# A nanobody against a DUF192 domain protein

The nanobody covered a helix and neighboring loops on a DUF192 domain-containing protein from a Gammaproteobacteria bacterium, a surface mixing aromatic, polar and charged side chains. All structures and effects described here were computed, not measured.

Target sequence: MQLRLLTILLLLVACGPSSEAVERDPALAGYFSAPLKIEGEETSHDIVAYLAVTERQRQHGLMFVRQLPDDHGMLFIYDQPRHISMWMKNTFIPLDMLFIRADGVIDSIVTDTTPHSLDSIRAANPVVAVLELNAGSVERLGIKTGDRIIYRAFTAGD

Starting binder: QVQLVESGGGLVQAGGSLRLSCAASGFIEDVLSMGWYRQAPGKEREFVAAIDADSGSTYYADSVKGRFTISRDNAKNTVYLQMNSLKPEDTAVYYCAVDLINRSDDPGKLTYWGQGTQVTVSS

This is the structural model for those sequences.
């Protein structure tokens, strides 16, 4: 039936802030979100990522977020490779951080960060993005350096 | 260039109240957040309360929720911490913190800190 095809197409376009995001943490109300995949040698995991693309969005980050679903994260996107530094100021939940090269490859991982910590967490090498997940996600999903983030901001490795 | 001056600390009896003030001077634009941290002797500096400058929402550490209230007066560039029902465990140096947007790749350079004001709660 023709109506079912239109319904499917509308679901593919519903990425971003909406009034139906009533269960979203209030600190995330102004962020667009998008699906991405984390792919290893024999694994693939779907994540809904909030997108931090402006300077204000990246510096605000996950500050004040009290809960984040285990299949959700925040993707911090930068315009050029750099030694990105992160910290946990005003960040209430512990995190795992994935530092991502321009080709989507995970360059380095920091796990189980300390809420409210004022310490700087610096990328080992220049990267273009950071994906932040709940602490424990790296272990639970078997994520490793060399795994790949599949998202349109990254160039395909093929 | 931004300076933060805390005031309102002192000695107070348990169950009492104090109001801390943090006056900001200098060029203040692109504020991301404002807040209070505290440090008791022999302990790490800990989060107390904050205001998200974007939403105006307030946030509190579990240990102070319901007793402390953070607020701001934009006209005076001042942040307040009303502390009620004070306990001996609230004894600490209280630091004001203001985060500004900047282009540094070091997040620690976002924050301006005050010099701190002592709060002592006697039992």

Numbering runs sequentially along each chain, without an antibody scheme, and all mutations were in the binder. Initially, binder L32, D52 and I101 lay along the target helix, while binder F47 and Y59 met target F92.

## 1. Positions 30 and 99

The first variant changed D to A at position 30, which grazed target R56, and D to S at position 99, which formed a salt bridge with target K89. The result was a large predicted loss against the starting design. Binder S99 hardly reached the lysine, and binder W113 lost its packing there. The missing charge pair was the likelier cause, although neither mutation was tested alone.

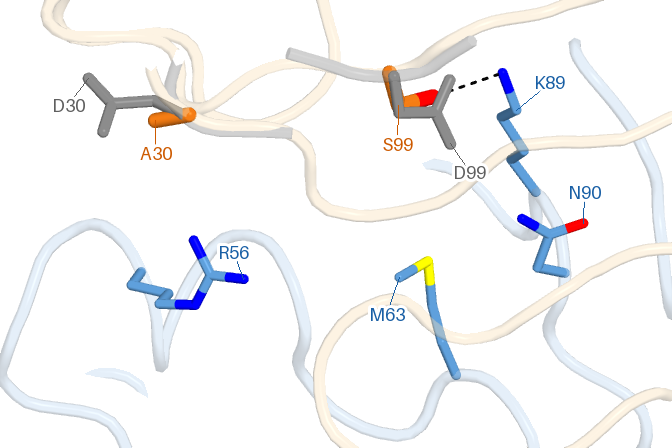
D to S at position 99 and D to A at position 30, with old side chains gray, new ones orange, and target R56 and K89 blue. These views use one predicted model apiece and draw its polar contacts as dashes; the discussion ignores those that don't recur across predictions.

## 2. Positions 50, 108 and 110

Three phenylalanines entered: A to F at position 50, against target F64; G to F at position 108, grazing target W87; and L to F at position 110, against target Q59. Together they were predicted to be harmful. Binder F108 packed against target W87 and S120, but binder F110 had no steady partner. Binder F50 still met target F64 and may have crowded its neighbors.

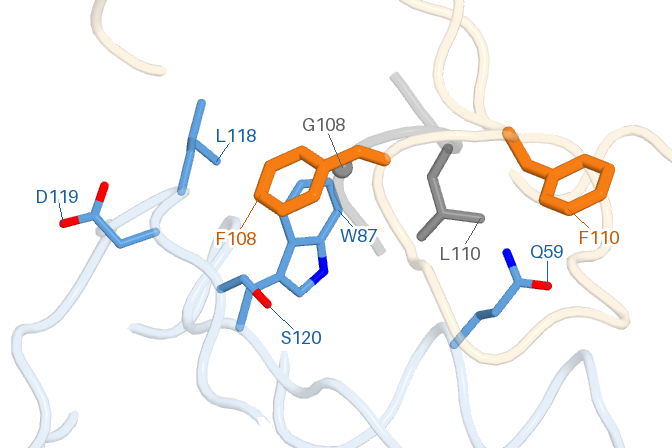
G to F at position 108 and L to F at position 110, with target Q59, W87 and S120.

## 3. Positions 50 and 52

This variant changed A to S at position 50 and D to T at position 52. Both old residues touched target F64, and the aspartate hydrogen-bonded to target H60. A large predicted loss followed. The binder could not be placed reliably, so no contacts were available to explain it.

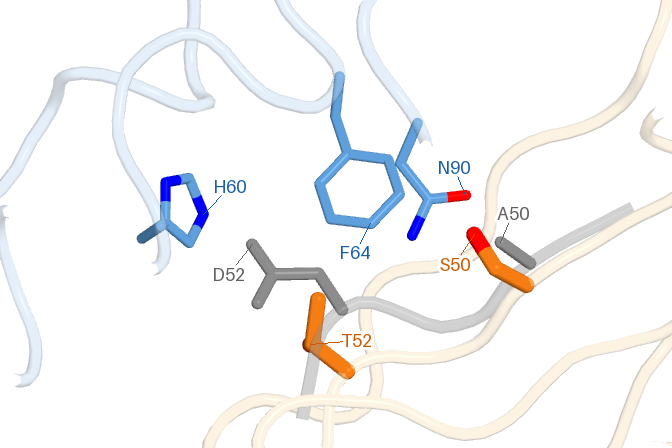
D to T at position 52 and A to S at position 50, with target H60 and F64.

## 4. Positions 51 and 108

The mutations were I to Y at position 51 and G to W at position 108, which had brushed target F64 and W87, respectively. The pair was predicted to be harmless, but brought no gain and was not kept. Binder W108 spread across target S85, W87 and S120, while binder Y51 made no steady contact. Binder S33 lost its hydrogen bond to target N90, perhaps offsetting the added packing.

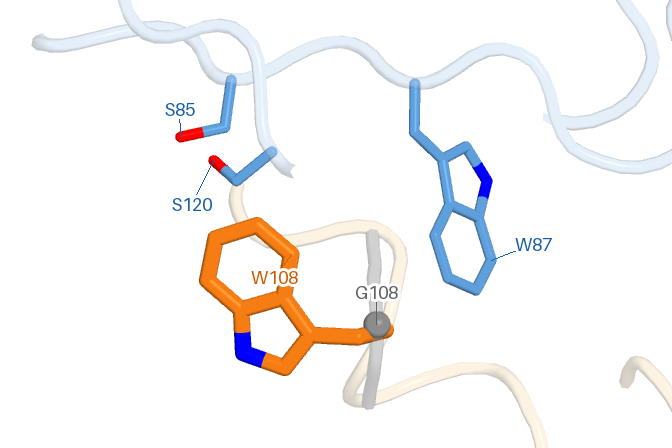
G to W at position 108, with target S85, W87 and S120.

## 5. Positions 53, 54, 103 and 109

Four mutations came together: A to G at position 53, D to E at position 54, R to P at position 103 and K to P at position 109. Binder D54 had paired with target R56 and binder R103 had grazed target E55; the others lacked steady contacts.

The combination was predicted to be helpful and became the current lead. Although binder E54 lost the salt bridge, binder P109 settled against target Q59 and W87, and binder D105 gained a salt bridge to target R58. The prolines, which restrict backbone motion, may have favorably shaped CDR3, the third binding loop.

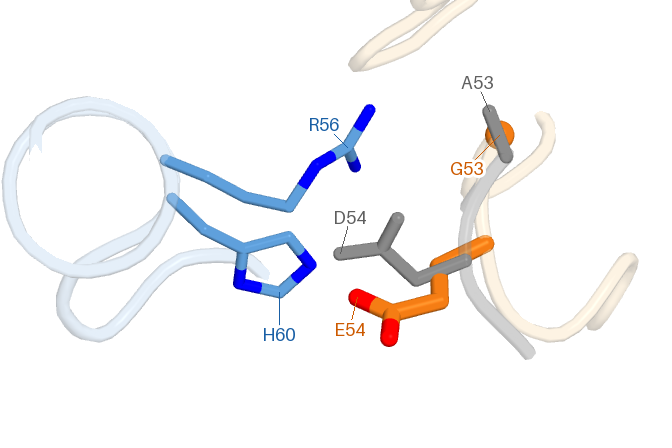
D to E at position 54 and A to G at position 53, with target R56 and H60.

## 6. Positions 105 and 106

Next came D to T at position 105, which engaged target E55, R58, Q59 and R82, and D to T at position 106, which skimmed target R82. This was predicted to be very harmful. Binder T105 retained contact with target E55 and R82 but lacked the bonds to target R58 and Q59, suggesting that this site favored a carboxylate.

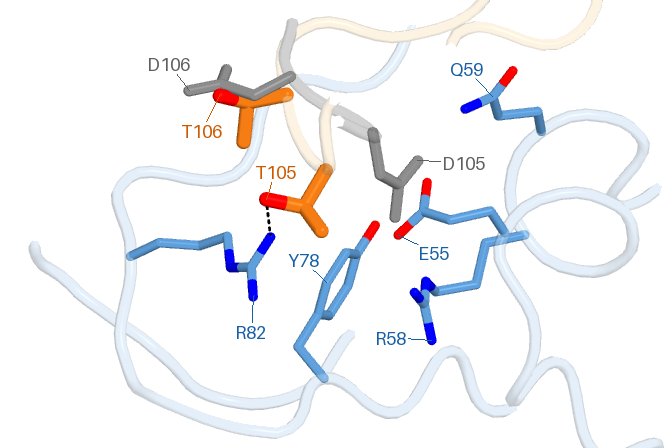
D to T at positions 105 and 106, with target E55, R58, Q59 and R82.

## 7. Positions 50, 58, 103 and 107

This variant combined A to I at position 50, T to K at position 58, P to Y at position 103 and P to Q at position 107. The alanine had rested on target F64, the threonine had no steady partner, and the prolines grazed target E55 and S85.

The outcome was a predicted loss. Binder I50 added packing with target N90 and binder Y103 with target E55, but binder D105 lost its bridge to target R58. The extra bulk apparently could not compensate.

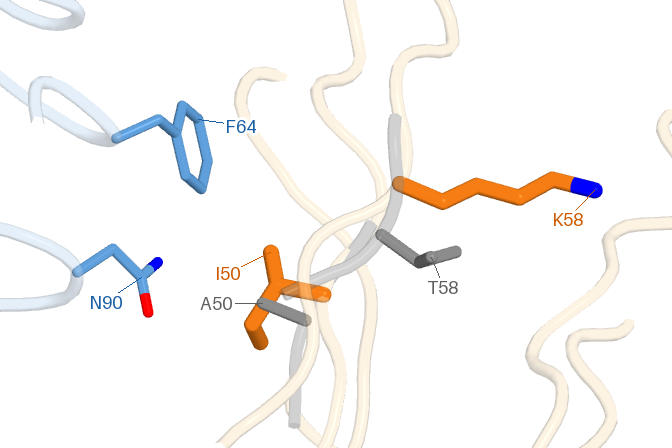
A to I at position 50 and T to K at position 58, with target F64 and N90.

## 8. Positions 100 and 107

The mutations L to R at position 100 and P to I at position 107 replaced residues in marginal contact with target Q59 and S85, respectively. The predicted effect was neutral, and the current lead stayed. Both new side chains remained on the fringe, which probably explained the tolerance.

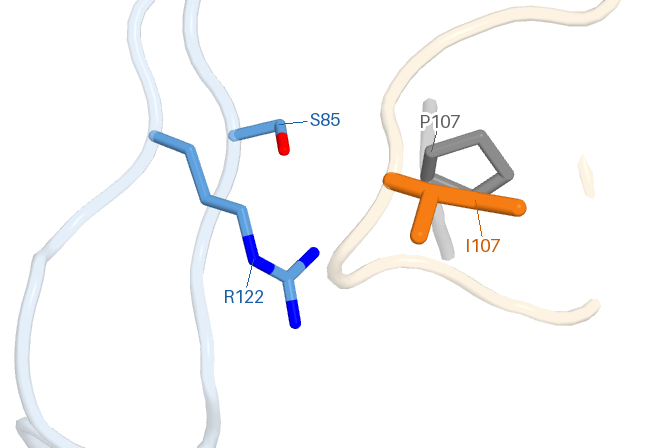
P to I at position 107, with target S85 and R122.

## 9. Positions 33, 103, 109 and 111

The variant carried S to D at position 33, P to T at position 103, P to V at position 109 and T to D at position 111. In that order, the old residues had met target F64 and N90, grazed target E55, packed against target Q59 and W87, and rested on target W87.

The predicted loss was large. Binder D111 formed a salt bridge with target K89, but binder V109 lost target Q59 and binder D33 lacked serine's hydrogen bond. No single mutation could be blamed.

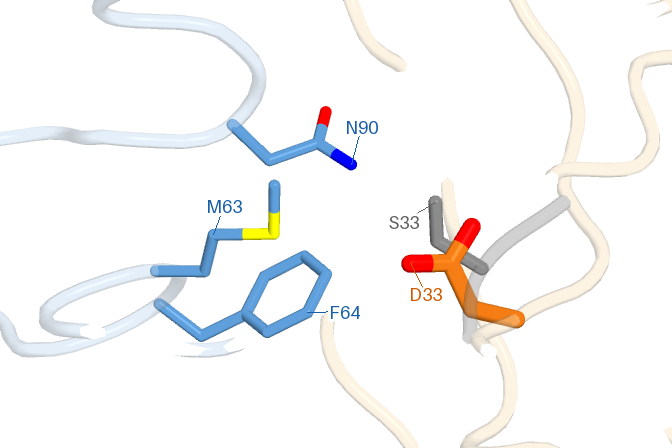
S to D at position 33, with target M63, F64 and N90.

## 10. Positions 52, 59 and 106

Here D to V at position 52 replaced a partner of target H60 and F64, Y to V at position 59 a partner of target F64 and F92, and D to E at position 106 a residue skimming target R82. The set was predicted to be strongly harmful, and no dependable pose emerged. As in variant 3, binder D52 had been removed, which suggested, without proving, that its hydrogen bond mattered.

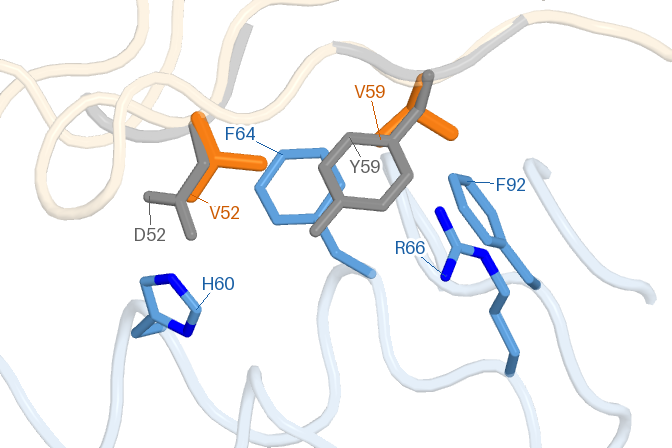
Y to V at position 59 and D to V at position 52, laid onto the earlier pose, with target H60, F64 and F92.

## 11. Positions 104, 107 and 108

CDR3 received S to D at position 104, P to E at position 107 and G to P at position 108, where contacts with target R82, S85 and Q59, respectively, had been faint. A predicted gain made this the current lead. Binder E107 formed a salt bridge with target R122, and binder P108 lay against target S85 and W87; binder D104 had no steady partner. Charge pairing and a stiffer loop may both have contributed.

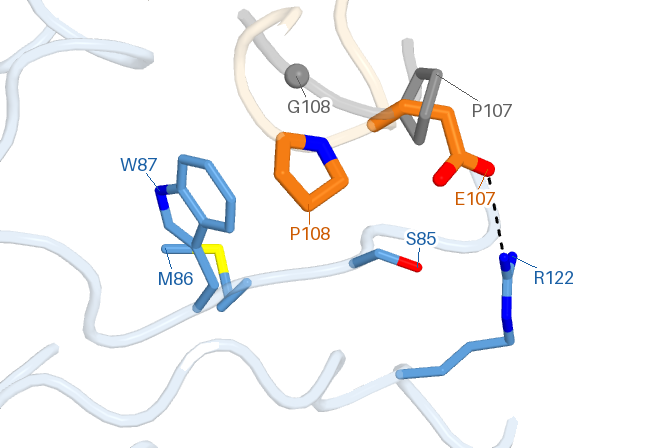
G to P at position 108 and P to E at position 107, with target S85, W87 and R122.

## 12. Positions 30, 103 and 107

The mutations were D to N at position 30, grazing target R56; P to D at position 103, grazing target E55; and E to G at position 107, paired with target R122. They were predicted to be harmful. The salt bridge vanished, and binder D103 put negative charge beside target E55. Either change could have been responsible.

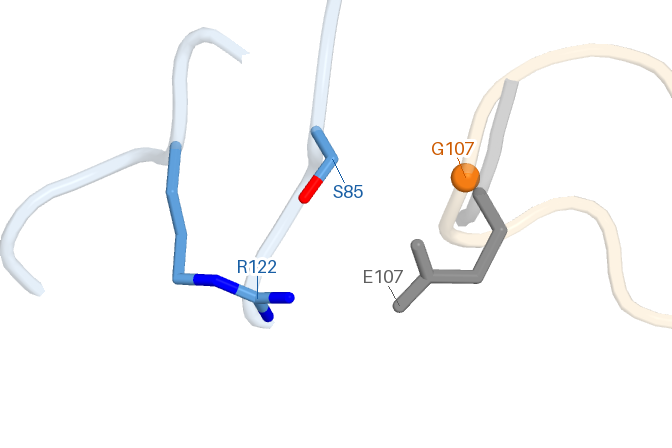
E to G at position 107, with target S85 and R122.

## 13. Positions 103 and 109

This variant changed P to G at position 103, beside target E55, and P to K at position 109, against target Q59 and W87. It suffered a large predicted loss. Binder G103 made a backbone hydrogen bond to target E55, but binder K109 found no steady contact, and binder D105 lost its bond to target Q59. Removing both prolines probably cost loop rigidity as well as packing.

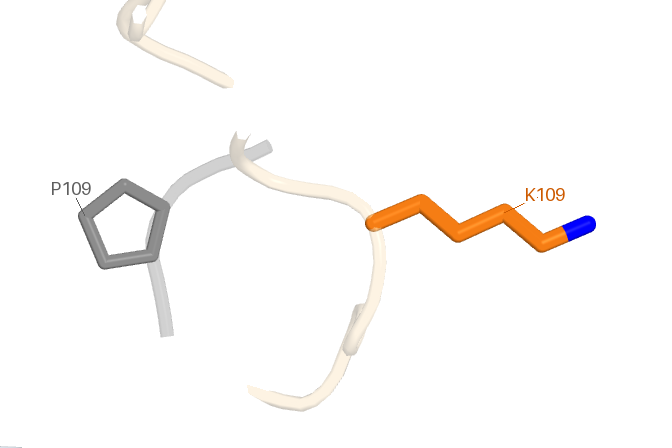
P to K at position 109, with the old binder laid onto the new pose.

## 14. Positions 30, 33, 109 and 111

The variant combined D to N at position 30, S to D at position 33, P to Y at position 109 and T to D at position 111. The serine had engaged target F64 and N90, and the proline target Q59 and W87. The aspartate only brushed target R56, and the threonine target W87 and K89.

The combination was predicted to be very harmful. Binder Y109 covered target Q59, M63, W87 and K89, and binder D111 paired with that lysine. As in variant 9, however, binder Y37 and F47 lost packing with target K89 and H116, respectively, suggesting that the framework had shifted.

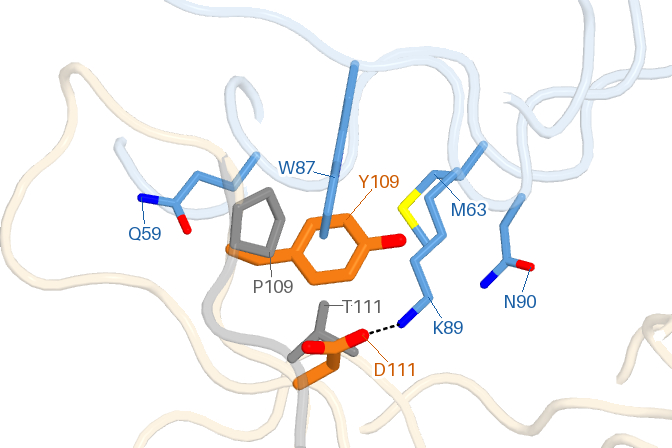
P to Y at position 109 and T to D at position 111, with target Q59, W87 and K89.

## 15. Positions 33 and 34

Here S to D at position 33, a partner of target F64 and N90, accompanied M to E at position 34, which had no steady contact. The pair was predicted to be helpful and became the current lead. Binder D33 kept target F64 but lost the hydrogen bond, and binder E34 stayed off the interface. Binder L32, F47 and E54 gained packing with target M63, F64 and R56, respectively.

The mutated residues' own contacts did not explain the gain. Still, it suggested that binder D33 alone had not caused the losses in variants 9 and 14.

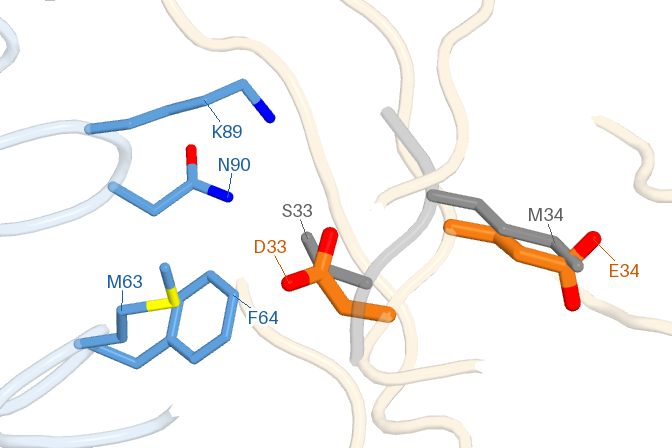
S to D at position 33 and M to E at position 34, with target M63, F64 and N90.

## 16. Positions 33 and 108

The mutations were D to F at position 33, against target F64, and P to G at position 108, against target S85 and W87. A predicted loss resulted. Binder F33 touched target H60, M63 and F64, but binder L32 lost target M63, and binder G108 made only glancing contacts. Crowding by the ring or a looser CDR3 could have accounted for it.

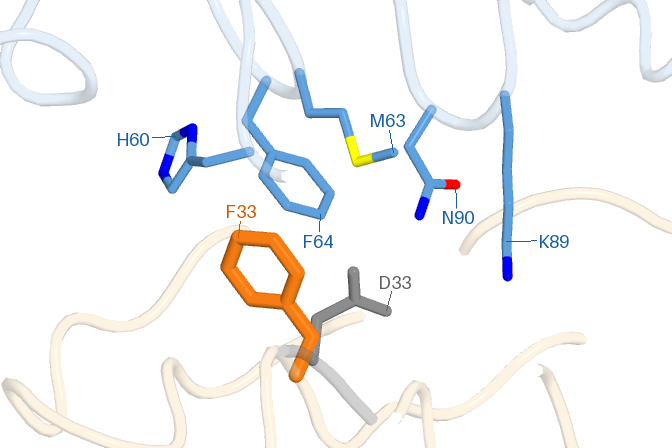
D to F at position 33, with target H60, M63 and F64.

## What the target favored

Variant 15 was the best design, a large predicted gain over the start with a confidently modelled interface. It carried the mutations of variants 5, 11 and 15.

Final binder: QVQLVESGGGLVQAGGSLRLSCAASGFIEDVLDEGWYRQAPGKEREFVAAIDGESGSTYYADSVKGRFTISRDNAKNTVYLQMNSLKPEDTAVYYCAVDLINPDDDEPPLTYWGQGTQVTVSS

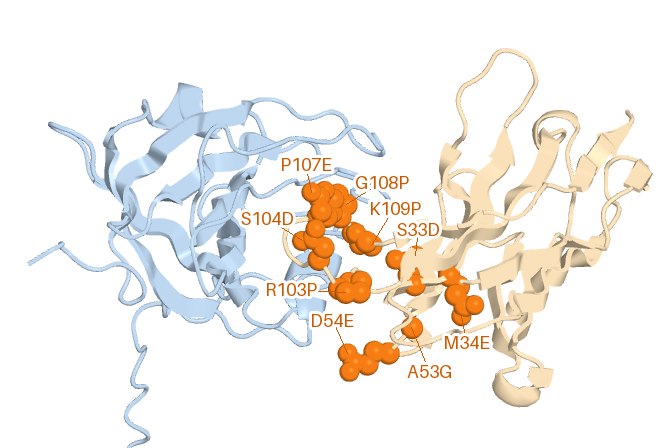
The final complex, with the target pale blue, the binder pale orange and side chains differing from the start as orange spheres.

The predictions favored acidic side chains facing the target's basic ones: binder D99, D105 and E107 opposite target K89, R58 and R122, respectively, with binder D52 accepting a hydrogen bond from target H60. They also favored prolines at binder positions 108 and 109, against target W87. Hydrophobic binder L32 covered the helix, while aromatic F47 and Y59 and small A50 of the binder surrounded target F64.

The predictions disfavored variants that removed those acids or prolines, enlarged binder position 50, or placed aspartate at binder position 103 or 111. Added aromatic bulk made new contacts but never accompanied a predicted gain. Because every variant carried several mutations, each of these preferences remained an inference.